Side-chain swaps in a minibinder against MobC

The target is MobC, a plasmid mobilization relaxosome protein from Bacillota. Its modelled binding site is a largely hydrophobic helical surface edged by polar and charged residues.

Target sequence, possibly a single domain: MKRNHEIKIRFNEDEFETLVKKLRKTKLSREAFSRACILDKEIKVPPDLEYYKLKNEFNHIGNNLNQIARMLNNRQEISPKVIEVTIKELRQMIKNLDEKVRG

Starting 94-residue binder: SDNIDSLEIYSKIKQQVENIAAPLAGDPDLAGKAQKVLDQIEEAMKKEREAPEGDEEELEKKAARRMMKILKNLVDFLEGRREKVRREREEERQ

A model of the two together, with the target as the first chain:
Amino acid sequence: MKRNHEIKIRFNEDEFETLVKKLRKTKLSREAFSRACILDKEIKVPPDLEYYKLKNEFNHIGNNLNQIARMLNNRQEISPKVIEVTIKELRQMIKNLDEKVRG
Amino acid sequence: SDNIDSLEIYSKIKQQVENIAAPLAGDPDLAGKAQKVLDQIEEAMKKEREAPEGDEEELEKKAARRMMKILKNLVDFLEGRREKVRREREEERQ
């Protein structure tokens, strides 16, 4: 069915900047994003938003690795728990990615 | 900005794996596992720099697959390093 009804929405500079940031996370067009929000639909997160979340988790893993490296380089006692937590986080990321790429 | 963030994250993780692996020259198995992680990170960074064009969804799936390989190899490396820490503690207690 054709979409042949329009509305015009205006934003100030701050509102538009917020919209641009939100659109980046969703990778949806302005029209599709606006339509989803207006119709009170559950917004399905596209694969690129999940990839963005995984990049943040990957950065967190980098911080954990830095902690491990510093403890080893300073000859400090390293807890197996720090390594174990890092492994558990990595395994969860693998599970999330596997579901994403099966698509 | 998002593409730069990916390269920065990969570079950070590469550096930390190198730092963890530096004292492991005498452990060929662990050194080999670390090198496998480093090689896969470098390949991922190369692909990010090439900035290929095409079907955005397919490109994202390929990037996710590369990341998954890195994570799996990183788990394997860290499991070995965890075992080495446990052995070192056992030796210190004796």

All structures and changes in binding here are computed, not measured. Each trial swaps binder residues in the current lead, the best design so far.

Trial 1. What does I9M+P23A do, given that I9 touches target K55 and F58 while P23 has no steady partner?

Result: Predicted affinity holds level, and the start remains the current lead. The pose shifts, with M9 keeping target F58 and A23 reaching L72.

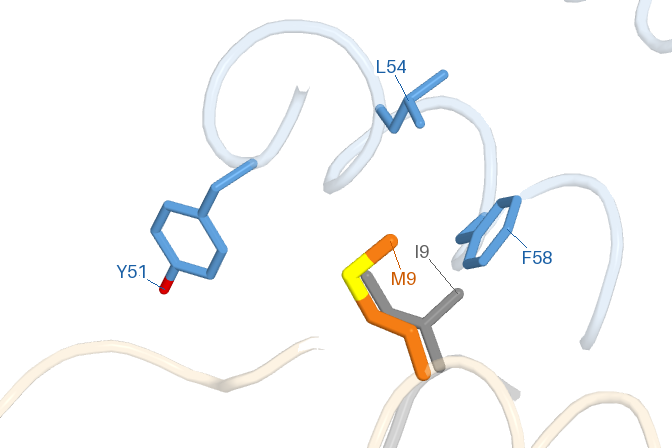
I9M near target Y51, L54 and F58, with the old binder overlaid on the new pose (old side chain gray, new orange, target blue). Dashes in these pictures mark polar contacts in a single prediction; the description keeps to bonds found in a majority of the models.

Trial 2. I20 rests on target L65, I68 and A69, and L78 on target L65, T86 and I87. How does I20F+L78K fare?

Result: The calculation strongly disfavors it and yields no reliable pose. Added bulk or a charge among hydrophobic neighbors could be responsible.

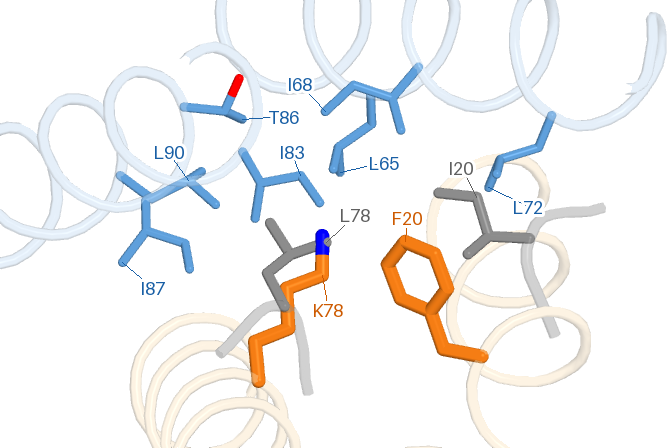
I20F and L78K with target L65, I68, T86 and I87.

Trial 3. D5 lacks a steady partner, I13 touches target F58, and R82 meets target I83 and I87. What follows from D5Y+I13M+R82L?

Result: Predicted affinity rises, making this the current lead. Y5 reaches target L97, M13 keeps F58, and L82 lies against P80, I83 and E84. Leucine plausibly suits that mostly nonpolar patch better than arginine, though no swap is tested alone.

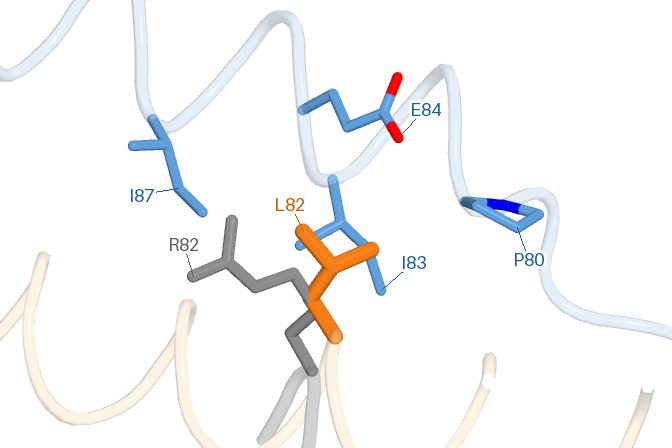
R82L with target P80, I83, E84 and I87.

Trial 4. I9 now touches only target F58. What does I9S do?

Result: It is favored by the calculation and joins the current lead. S9 still touches target F58, while binder Q16 gains a hydrogen bond to N66 and I20 reaches L72. Binder I4 and Y5 lose contacts, so the smaller residue may let the first helix settle differently.

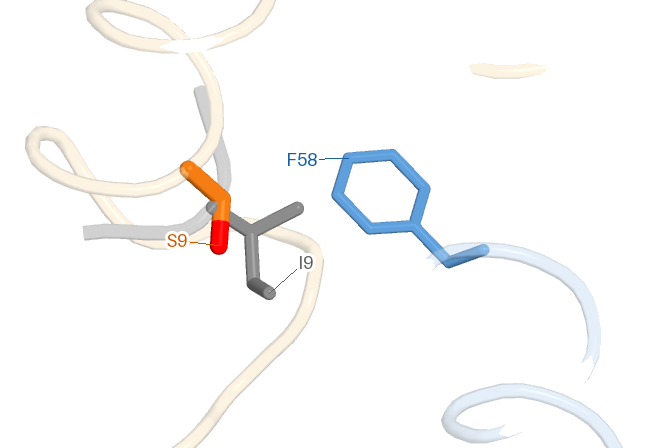
I9S beside target F58.

Trial 5. L71, in the binder's third helix, sits against target L90, M93 and I94. What about L71F?

Result: Predicted affinity is about the same, and the swap is not kept. The ring adds target F58 and L97, so more contact need not mean a better design.

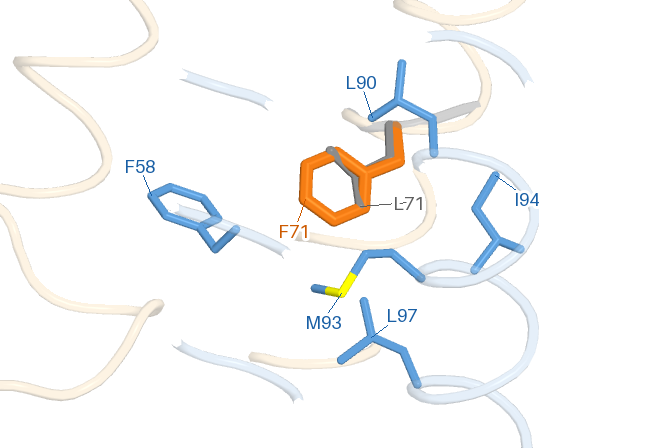
L71F among target F58, L90, M93, I94 and L97.

Trial 6. I20 covers target L65, I68, A69 and L72, and M68 touches target L97 and D98. How does I20M+M68W compare?

Result: It is predicted to destabilize the complex greatly. M20 keeps the same partners and W68 adds target I94, which hardly explains the drop. A poorer fit of flexible methionine or bulky tryptophan is possible.

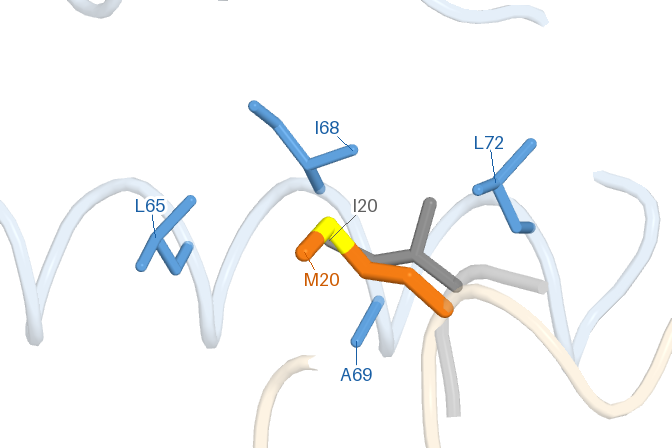
I20M with target L65, I68, A69 and L72.

Trial 7. K61 contacts target V101, while R81 grazes target L72, I78 and I83. What comes of K61M+R81T?

Result: The pair is expected to enhance affinity and enters the current lead. Both new residues only brush the target, but binder N19 gains a backbone hydrogen bond to target N73, which binder P23 also meets. The benefit may be indirect.

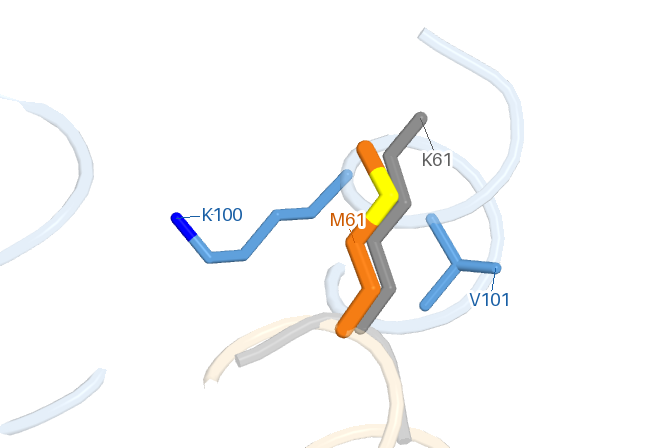
K61M near target K100 and V101.

Trial 8. Q16 hydrogen-bonds to target N66 and the G62 backbone, V75 touches target L90 and R91, and L78 meets target T86 and I87. What does Q16F+V75D+L78Y do?

Result: Predicted affinity falls sharply. F16 loses those hydrogen bonds, D75 forms a salt bridge with target R91, and Y78 adds target L65 and I83. Either aromatic ring may crowd the interface.

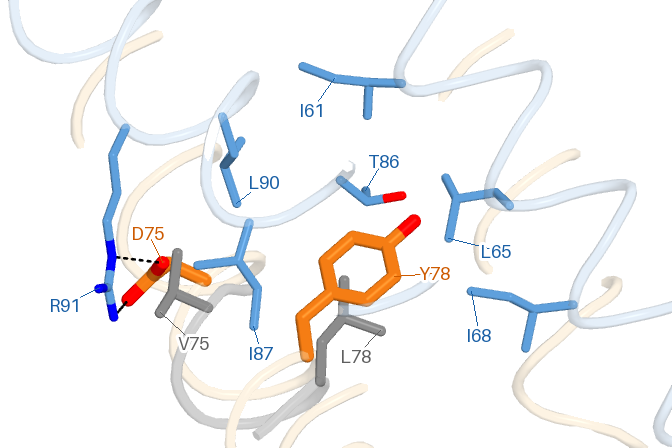
L78Y and V75D with target L65, T86, I87, L90 and R91.

Trial 9. I20 contacts target L65, I68 and A69, binder R65 touches target V101, and E79 pairs with target R91. How does I20S+R65G+E79P fare?

Result: It is heavily disfavored by the calculation, with no dependable pose. Serine probably gives up hydrophobic contact, while glycine and proline may weaken the third helix.

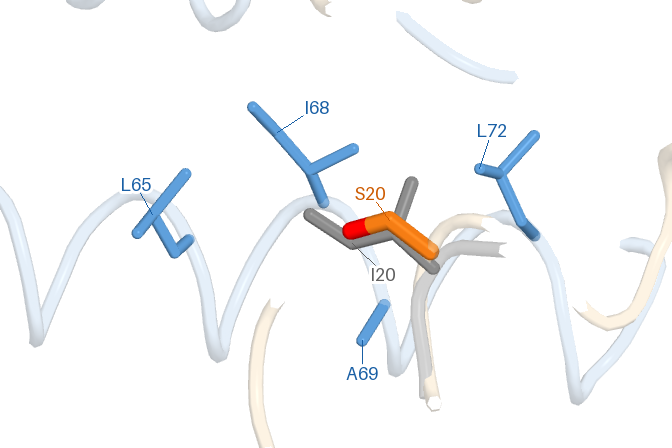
I20S overlaid on the earlier design's pose, with target L65, I68, A69 and L72.

Trial 10. Q16 bonds to target G62 and N66, M67 touches target F58 and L97, and L71 meets target L90, M93 and I94. What about Q16R+M67L+L71N?

Result: The calculation sees little difference, so the current lead stays. R16 keeps its neighbors without the hydrogen bonds, L67 retains target L97, and N71 retains L90 and I94. These positions appear to have some latitude.

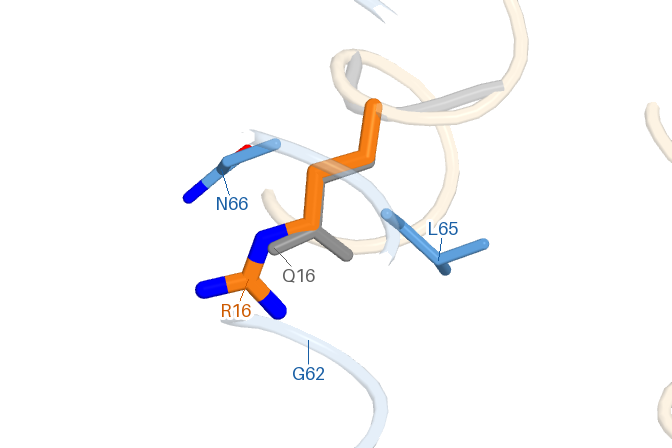
Q16R with target G62, L65 and N66.

Trial 11. M68 lies against target L97 and D98. What does M68N do?

Result: Expected affinity is essentially unchanged, and the swap is dropped. N68 touches target I94 and L97, suggesting that a long hydrophobic chain is unnecessary here.

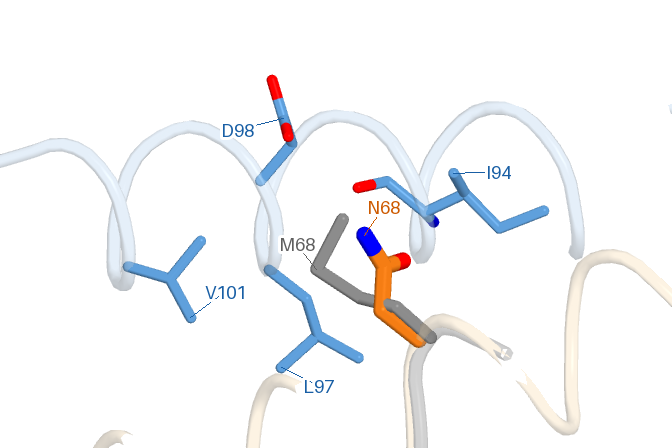
M68N with target I94, L97, D98 and V101.

Trial 12. I20 sits on target L65, I68 and A69, L24 on target L72, and R86 on target P80 with a salt bridge to E84. What follows from I20Y+L24K+R86K?

Result: It is expected to reduce affinity greatly. Y20 loses target A69 and K24 has no steady contact, while K86 preserves arginine's interactions. Disrupted hydrophobic packing along the first helix is the likely cause.

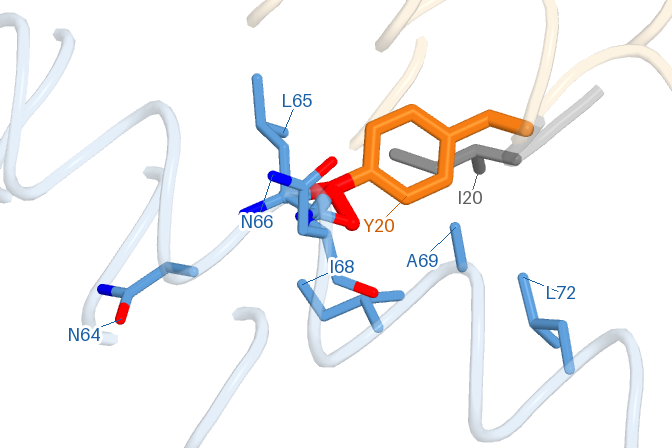
I20Y with target L65, I68, A69 and L72.

Trial 13. Y5 now only skims target L97 and K100, and M67 contacts target F58 and L97. How does Y5F+M67R compare?

Result: Predicted affinity falls. F5 reaches target F58 and M93, but R67 loses F58 and scarcely meets L97. A charge probably suits this nonpolar patch less than methionine or leucine does.

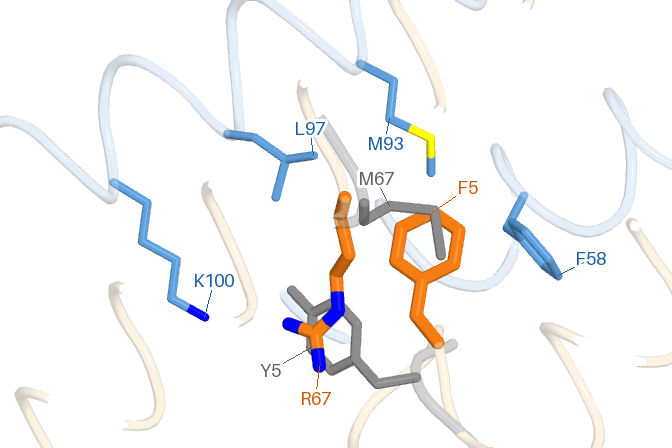
Y5F and M67R with target F58, M93, L97 and K100.

Trial 14. P23 touches target L72 and N73, and binder R65 touches target V101. What does P23L+R65L do?

Result: The calculation is indifferent, and neither swap is kept. Both leucines keep the old partners, and L23 adds target A69, perhaps offset by the loss of binder N19's hydrogen bond.

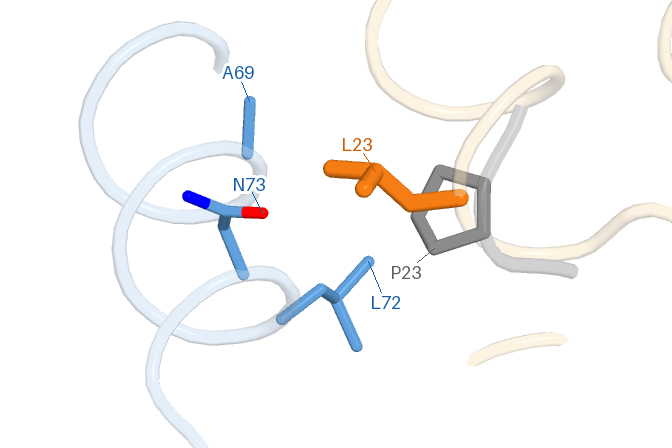
P23L with target A69, L72 and N73.

Trial 15. L78 meets target T86 and I87, while R89 pairs with target E77 and touches P80. What comes of L78S+R89I?

Result: Predicted stability is similar, leaving the current lead in place. S78 keeps target I87 and I89 keeps P80. The salt bridge seems dispensable, and position 78 may accept shrinking more readily than lysine or tyrosine.

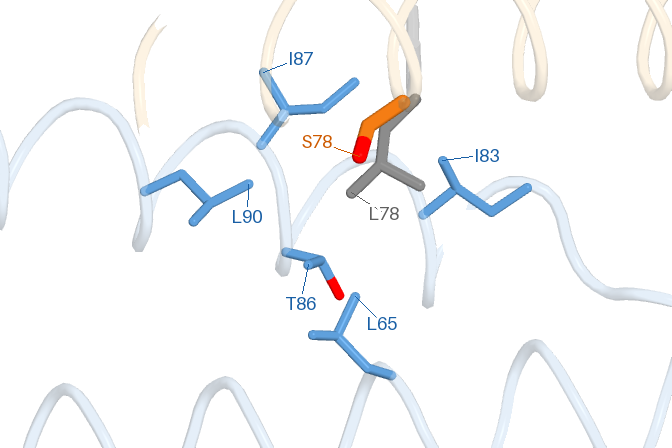
L78S with target L65, I83, T86, I87 and L90.

Trial 16. M68 contacts target L97 and D98, and V75 contacts target L90 and R91. How does M68N+V75D fare?

Result: Computed affinity stays level, and the pair is not adopted. N68 hydrogen-bonds to target D98, and D75 forms a salt bridge with R91. These bonds may only repay the cost of shedding water.

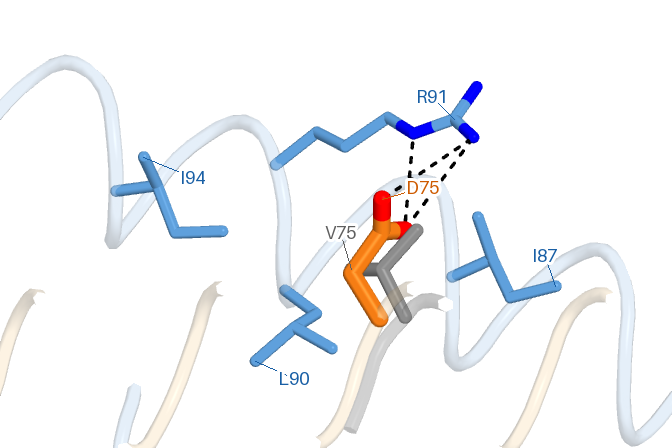
V75D with target I87, L90, R91 and I94.

Trial 17. The D2 backbone bonds to target Y51 and K55, Q16 bonds to target G62 and N66, and A63 has no steady partner. What about D2N+Q16R+A63R?

Result: No clear change is predicted, so the current lead stands. N2 and R63 make no steady contact, while R16 hydrogen-bonds to target N66. The bonds at position 2 appear expendable.

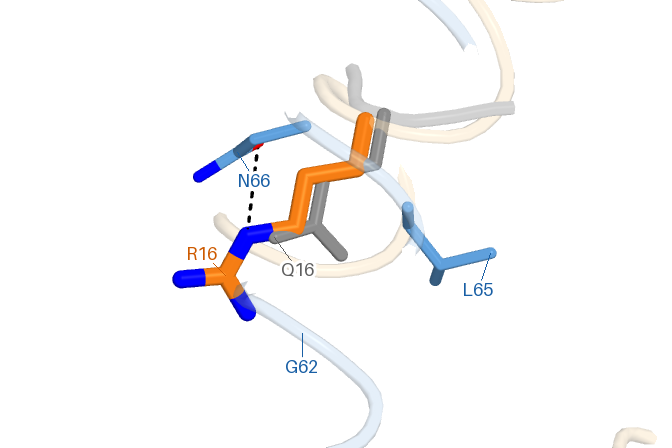
Q16R beside target G62, L65 and N66.

The best design is that of trial 7, which carries D5Y+I9S+I13M+K61M+R81T+R82L. The calculation strongly favors it over the start and models its interface with confidence.

Final sequence: SDNIYSLESYSKMKQQVENIAAPLAGDPDLAGKAQKVLDQIEEAMKKEREAPEGDEEELEMKAARRMMKILKNLVDFLEGTLEKVRREREEERQ

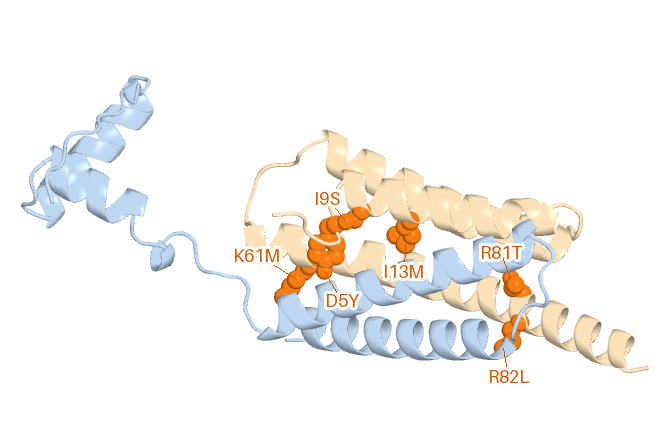
The final complex, with the target pale blue, the binder pale orange and side chains that differ from the start as orange spheres.

The predictions favor a binder that lays two largely nonpolar helix faces along MobC. On the first helix, they favor isoleucine at 20 against target L65, I68 and A69, with leucine at 24 against L72. Every variant replacing I20 fares far worse, although each carries other swaps too. Small serine is preferred to isoleucine at 9, beside target F58, and position 16 accepts long polar glutamine or arginine near target N66.

On the third helix, the favored pattern has methionine or leucine at 67 near target L97, leucine or serine at 78 near I87, leucine at 82 against P80 and I83, and uncharged residues at 61 and 81, all inferred from combined swaps. Positions 68, 71 and 75 tolerate some polar residues, but added polar bonds there bring no clear predicted gain. The disfavored combinations argue against aromatic bulk at 16, 20, 68 or 78, positive charge at 24, 67 or 78, and glycine or proline within the third helix.